Q: What surface of the target does this nanobody cover? The target is a DUF3194 domain-containing protein from Methanobrevibacter, possibly just one domain of it.

Target sequence: MEAKLKKLTQEDIDDISDFFAGVIDKKIASSVKSQKEILAMDIDIEVAYNDENEELMVDVDVDITTDELSNLSDEKVNQLIEDSYVELDEYINDNYRK

Starting nanobody: EVQLQASGGGLVQAGGSLRLSCAASGSNFNVLAMAWYRQSPGKERELVAKSILSFVKYADSVKGRFTISNDAAKNTVDLQMNSLKPEDTAVYYCNALTSSDPYDFANSESVWGQGTQVTVSS

A model of the two together, with the target as the first chain:
Amino acid sequence: MEAKLKKLTQEDIDDISDFFAGVIDKKIASSVKSQKEILAMDIDIEVAYNDENEELMVDVDVDITTDELSNLSDEKVNQLIEDSYVELDEYINDNYRK
Amino acid sequence: EVQLQASGGGLVQAGGSLRLSCAASGSNFNVLAMAWYRQSPGKERELVAKSILSFVKYADSVKGRFTISNDAAKNTVDLQMNSLKPEDTAVYYCNALTSSDPYDFANSESVWGQGTQVTVSS
Repeated sequence: MEAKLKKLTQEDIDDISDFFAGVIDKKIASSVKSQKEILAMDIDIEVAYNDENEELMVDVDVDITTDELSNLSDEKVNQLIEDSYVELDEYINDNYRK
Repeated sequence: EVQLQASGGGLVQAGGSLRLSCAASGSNFNVLAMAWYRQSPGKERELVAKSILSFVKYADSVKGRFTISNDAAKNTVDLQMNSLKPEDTAVYYCNALTSSDPYDFANSESVWGQGTQVTVSS
């Protein structure tokens, strides 16, 4: 958070959301031994920029239904989401700060 | 060992403001995320606001009224609560994810502060 965030367009907001969703999907997919373990997954992301305080809000909800034999726990999913915020932070710093 | 110290609660009339503060202390630690949760009697603890890396997140019920801010140099996180409603009455808890290495969520620890009472009267 050292460099200043540039003013974001709606296209930028959509790109940020798509990037984050992709990172989350990839990390979850990589965390299981077989894709058959994941019966359903919904990733819902909200990104909003508050120009008044230069605040970027990024909210995510992930709903996953796994096979009963899967070891993918809610705790592990939450950790993968937190790791995904790290990649998002790098992406923002590389592409949207001056 | 990281410890959290919360302050700033109290009694306020509806429409008023309060500012909560939470400071993390210890040696050789990094703060990866800090958050405020609240719990009303008979209800589950709910997330109010979270600061994670360079991002923030708010509960729908407080968007536009509450602002979370951090000071990485002091390892503090504040919650500015404006336009308070009786429904905001709760015990507020700060939480931090900490680690010995930056960006290491896998080896992070979740640490909780003591609660602070916020009471909003009509």

A: It covers an exposed strand and the helix beside it. The structures and outcomes here are all computed, with no experimental measurement behind them. Numbering runs sequentially along each chain, not by an antibody scheme.

In the binder's CDR2, V56 makes backbone hydrogen bonds with target strand residues L56 and V58, while F55 sits between that strand and the helix. CDR3 rests against the helix, and binder lysines pair with acidic target side chains.

Q: What happens with L97K and F105L, both in CDR3?

A: The pair is expected to hurt. Binder F105 originally lies against target E82 and V86, while L97 only grazes E82. The candidate cannot be placed reliably, so its contacts are unknown and neither change can be singled out. The starting sequence remains the working design.

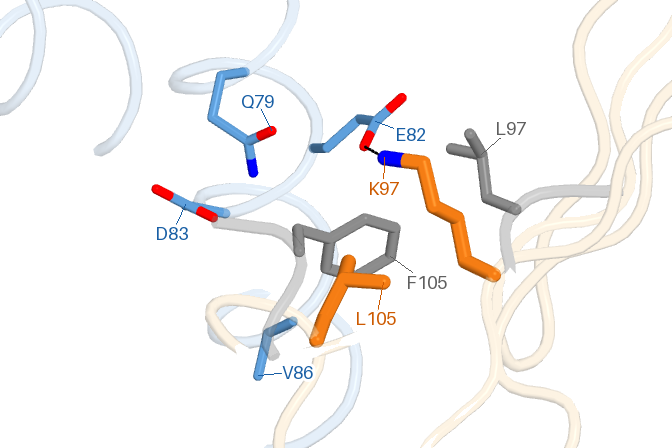
F105L and L97K near target Q79, E82, D83 and V86, with old side chains gray, new ones orange and target residues blue. In every panel, a dashed line is a polar contact in that particular model; the text follows the consensus of the predictions, so the two can differ.

Q: And I52K with Y58W, in CDR2?

A: The modelled interface deteriorates. Binder I52 touches target Y85, and Y58 hydrogen-bonds to target E55 while leaning on M57. No dependable pose emerges after the changes. Tryptophan lacks tyrosine's hydroxyl, which may matter, but the lysine could also be responsible.

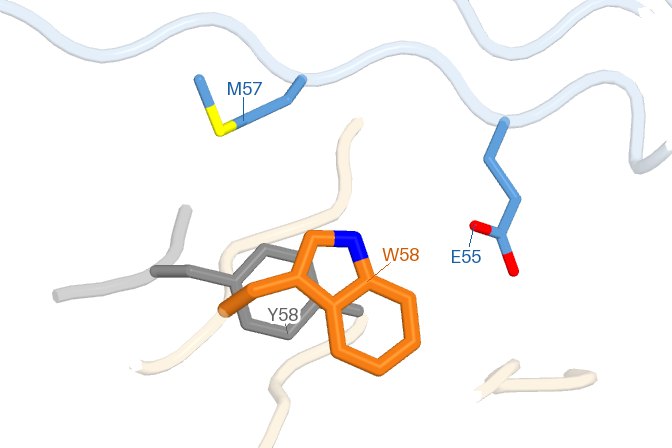
Y58W beside target E55 and M57.

Q: What about S54F alone?

A: It is predicted to be harmful. This CDR2 serine hydrogen-bonds to target D89 and R97. A phenyl ring cannot replace those bonds and needs more room, which plausibly explains why the candidate has no clear placement.

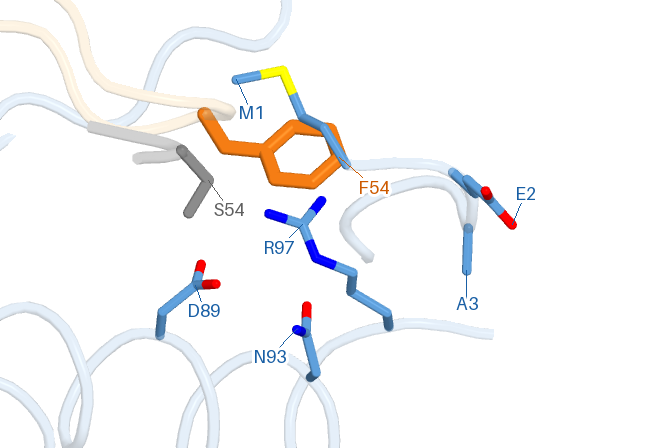
S54F laid onto the earlier design's pose, near target A3, D89, N93 and R97.

Q: How does K57Q fare?

A: The modelled interface improves, and this candidate becomes the working design. The CDR2 lysine forms a salt bridge with target D59, whereas glutamine hydrogen-bonds to target Y85 on the helix. A neutral amide may fit better here, even at the cost of a charge pair.

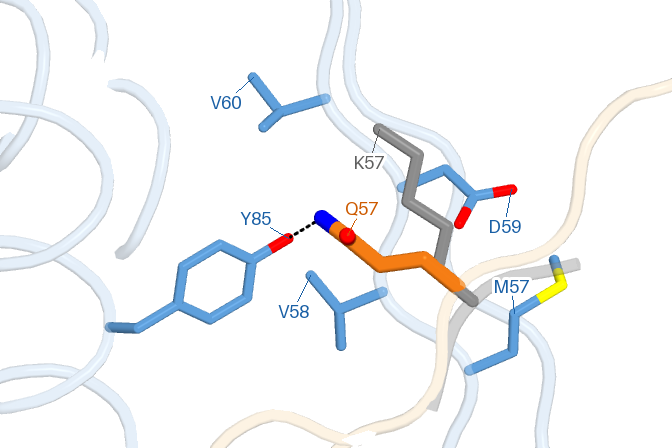
K57Q with target M57, V58, D59 and Y85.

Q: With Q57 in place, what does S54F do?

A: It is expected to hurt badly. Binder S54 still bonds to target D89 and R97 in the working design, and replacing it again leaves the pose unresolved. The same loss of polar contacts is the likely cause.

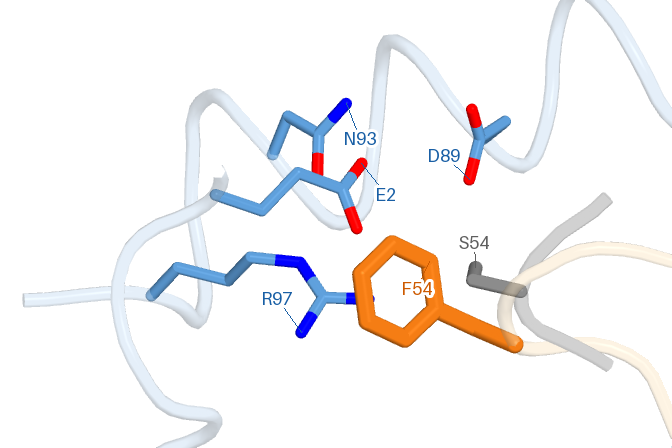
S54F overlaid on the earlier design's pose, with target E2, D89, N93 and R97.

Q: What comes of F55A together with V56F?

A: These CDR2 changes are predicted to be harmful. Binder F55 nestles among target L56, V58, Y85, L88, D89 and I92, of which alanine reaches only V58 and Y85. Binder F56 keeps the backbone pairing but loses valine's contact with target M57.

Elsewhere, binder S54 gains contacts with target D89 and I92, while framework K63 loses its salt bridge to target E46. An underfilled pocket is a reasonable explanation, though the changes are not separated.

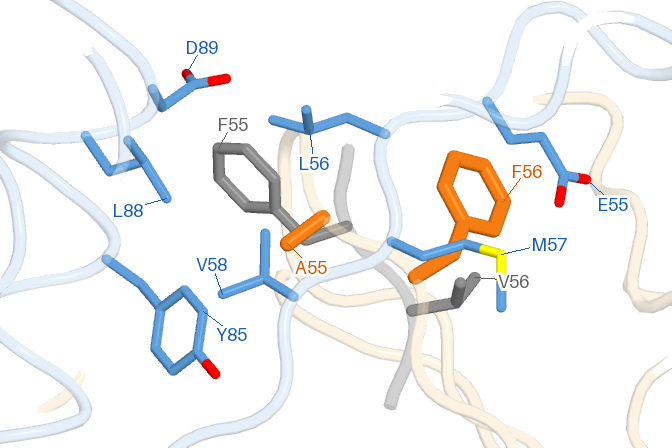
F55A and V56F among target E55, L56, M57, V58, Y85 and L88.

Q: What does Y58H do?

A: The modelled interface deteriorates sharply. Binder Y58 hydrogen-bonds to target E55, lies against M57 and has a backbone hydrogen bond with D59. The candidate has no trustworthy pose, perhaps because the shorter histidine cannot both reach E55 and cover M57.

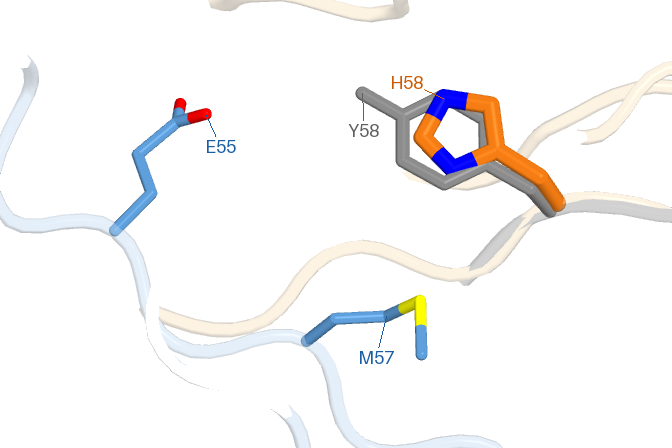
Y58H next to target E55 and M57.

Q: How about F55M with L97H?

A: This combination is expected to hurt. Binder M55 touches the same pocket residues as phenylalanine, and H97, like leucine, only brushes target E82. The contacts therefore do not explain the result. A flexible methionine might fill the pocket less snugly than a ring, but the histidine may contribute too.

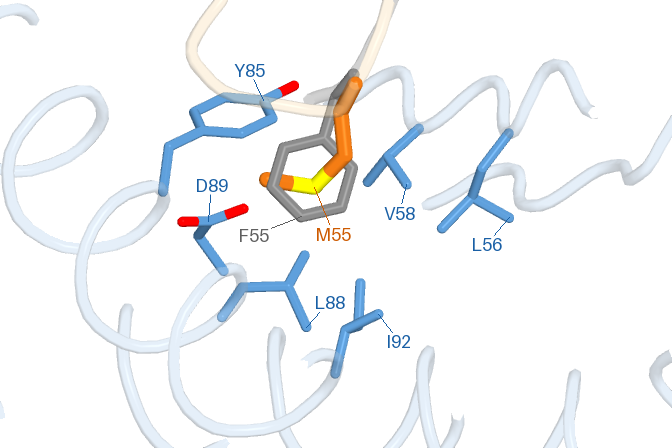
F55M amid target L56, V58, Y85, L88, D89 and I92.

Q: And F55S with Y103N?

A: They are predicted to be very harmful. The binder gives up both the ring in the pocket and the CDR3 tyrosine resting on target V86, and its position becomes uncertain. A small polar serine seems poorly suited to that greasy pocket, although its share of the damage is unknown.

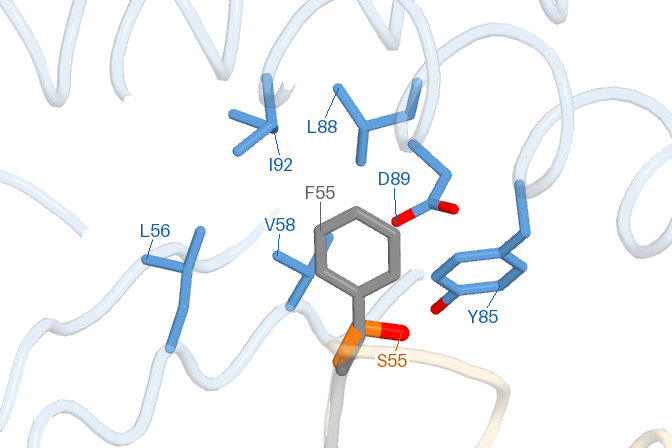
F55S placed on the earlier design's pose, among target L56, V58, Y85, L88 and I92.

Q: What is the prediction for L53P?

A: It is expected to hurt a great deal. Binder L53 lies along target Y85, V86 and D89, and the proline candidate has no convincing placement. Proline removes a backbone NH and restricts the chain, so it may distort CDR2 as well as sacrifice leucine's contacts.

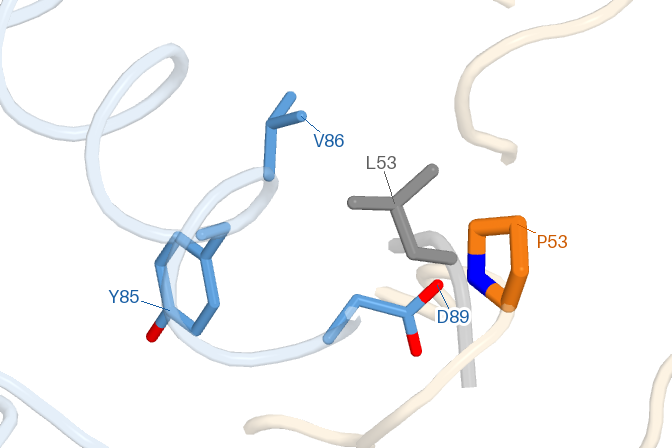
L53P superimposed on the earlier design's pose, by target Y85, V86 and D89.

Q: What follows from I52R with D101E?

A: The modelled interface improves greatly, and both changes enter the working design. Binder R52 keeps isoleucine's contact with target Y85 and adds salt bridges to E82 and D89. Arginine's long stem and broad charged tip seem well matched to an aromatic residue flanked by acids. CDR3 position 101 has no stable target contact before or after, so arginine is the likelier contributor.

The pose also shifts. Binder L53 leaves the helix, while S54 now touches target I92, Q57 leans on target Y85 and F105 meets target D89.

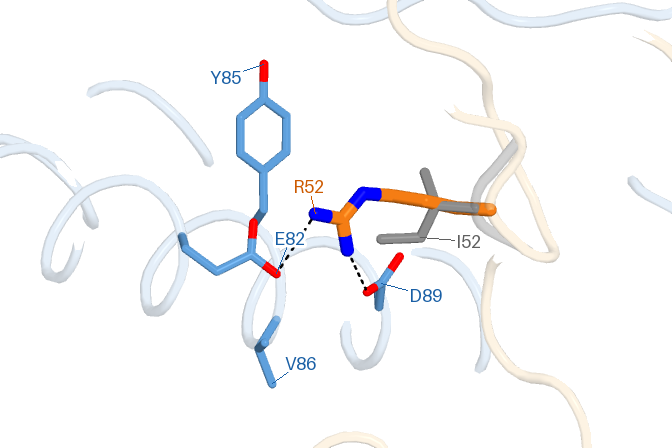
I52R with target E82, Y85, V86 and D89, the old binder laid onto the new pose.

Q: How does F105Y compare with that?

A: It is predicted to be harmful. Binder F105 now rests on target D89, E90 and N93, whereas tyrosine touches V86 and E90 and hydrogen-bonds to D89. Binder L53 and S54 also gain hydrogen bonds to D89, but R52 loses its salt bridge there, and Y58 loses its backbone bond with target D59. The new bonds may compete with a more valuable charge pair.

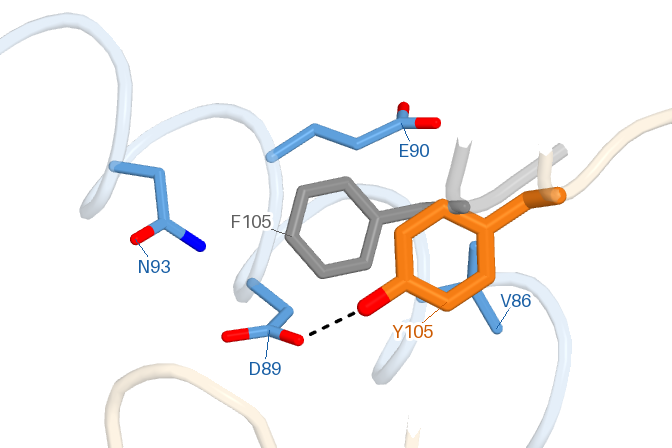
F105Y alongside target V86, D89, E90 and N93.

Q: What about F55N by itself?

A: The modelled interface deteriorates severely. Binder F55 still fills the pocket between strand and helix in the working design, and with asparagine no reliable pose is found. This isolated change suggests that the pocket needs a large nonpolar group and accommodates an amide poorly.

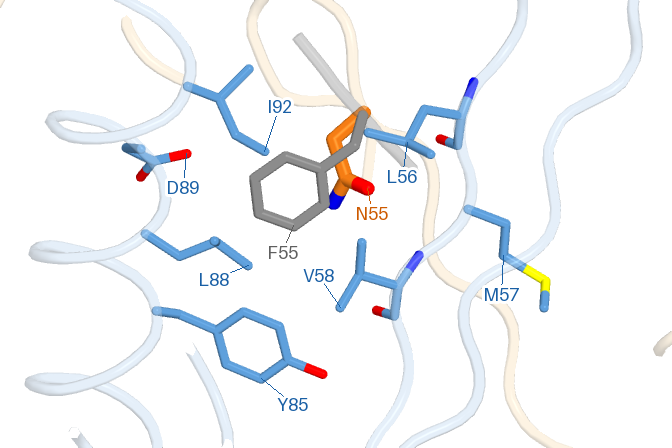
F55N set onto the earlier design's pose, surrounded by target L56, V58, Y85, L88 and I92.

Q: What does S54F do in the current working design?

A: Here it is predicted to be helpful, and it is kept. Since the pose shift, binder S54 only touches target I92 and no longer bonds to D89 or R97. Phenylalanine retains I92 and extends to target A3, K4, L5, N93 and R97. The change that was expected to hurt earlier now appears to have room, and no hydrogen bonds to forfeit.

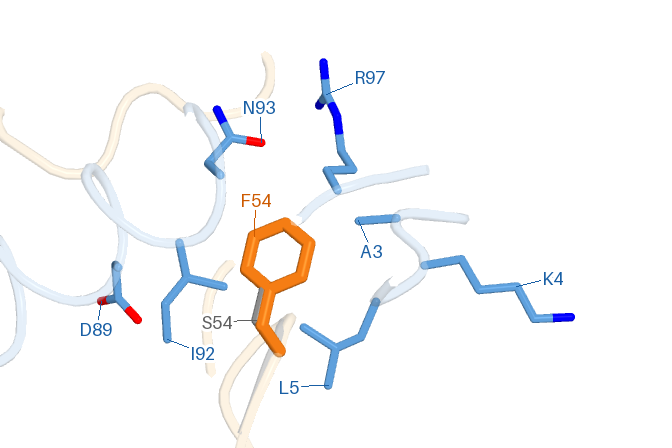
S54F with target A3, K4, L5, I92, N93 and R97.

Q: And R52I, restoring the original residue?

A: That is expected to hurt greatly. The salt bridges to target E82 and D89 vanish, and the binder adopts a different pose, with I52 against target A21 and D25. Binder E101 is still present, so it evidently cannot hold the arrangement without arginine. The result also fits the earlier candidates combining I52 with F54.

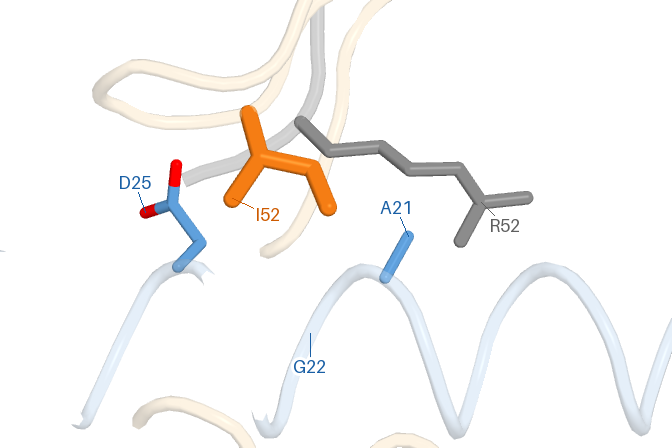
R52I near target A21, G22 and D25, the old binder laid onto the new pose.

Q: How do F55L and Y58Q fare together?

A: The modelled interface deteriorates. Binder L55 still touches target L56, V58, Y85 and L88 but no longer reaches D89 or I92. Binder Q58 keeps the backbone bond with target D59 and loses the contact with M57. Either loss of aromatic packing could account for the result.

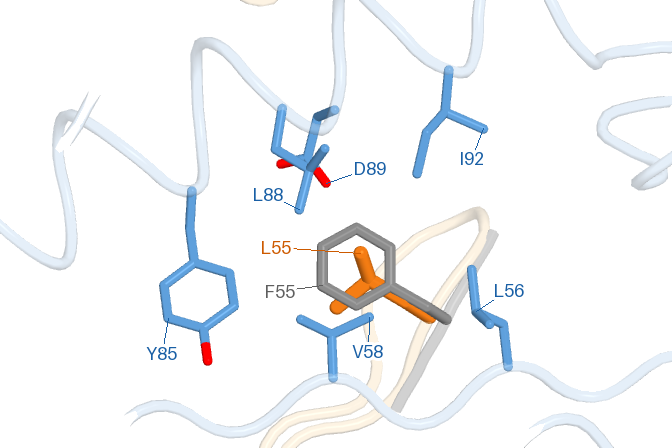
F55L among target L56, V58, Y85, L88, D89 and I92.

Q: Which design comes out best overall?

A: The one carrying I52R, S54F, K57Q and D101E. Its modelled interface is much better than the starting one and is predicted with confidence.

Final nanobody: EVQLQASGGGLVQAGGSLRLSCAASGSNFNVLAMAWYRQSPGKERELVAKSRLFFVQYADSVKGRFTISNDAAKNTVDLQMNSLKPEDTAVYYCNALTSSEPYDFANSESVWGQGTQVTVSS

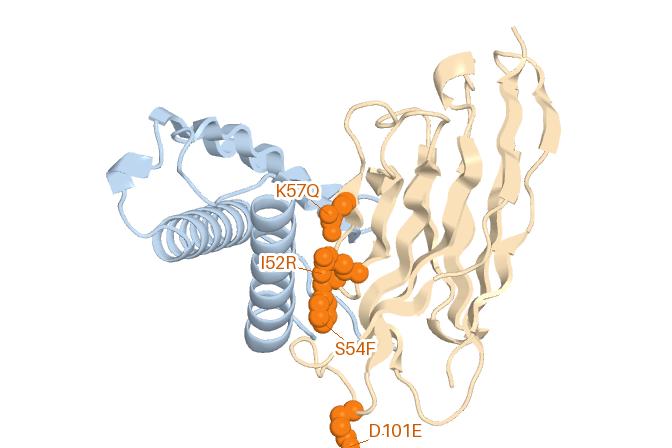
The whole final complex, with the target pale blue, the binder pale orange and side chains that differ from the start as orange spheres.

Q: What does this target want from a binder?

A: The predictions favor an interface led by CDR2. Binder F55 fills the hydrophobic pocket, V56 pairs with the strand through its backbone, and Y58 covers target M57. The acidic helix suits binder R52, bridging target E82 and D89, with K50 also meeting E82 and neutral Q57 against target Y85. Phenylalanine at binder position 54 is favored only in the shifted pose seen with R52. In CDR3, Y103 hydrogen-bonds to target R97 and F105 lies on the helix.

They disfavor smaller or polar residues at binder position 55, proline at 53, replacing Y58, and a hydroxyl at 105, though some of that evidence comes from paired changes. They also favor reconsidering a rejected change once the pose has moved.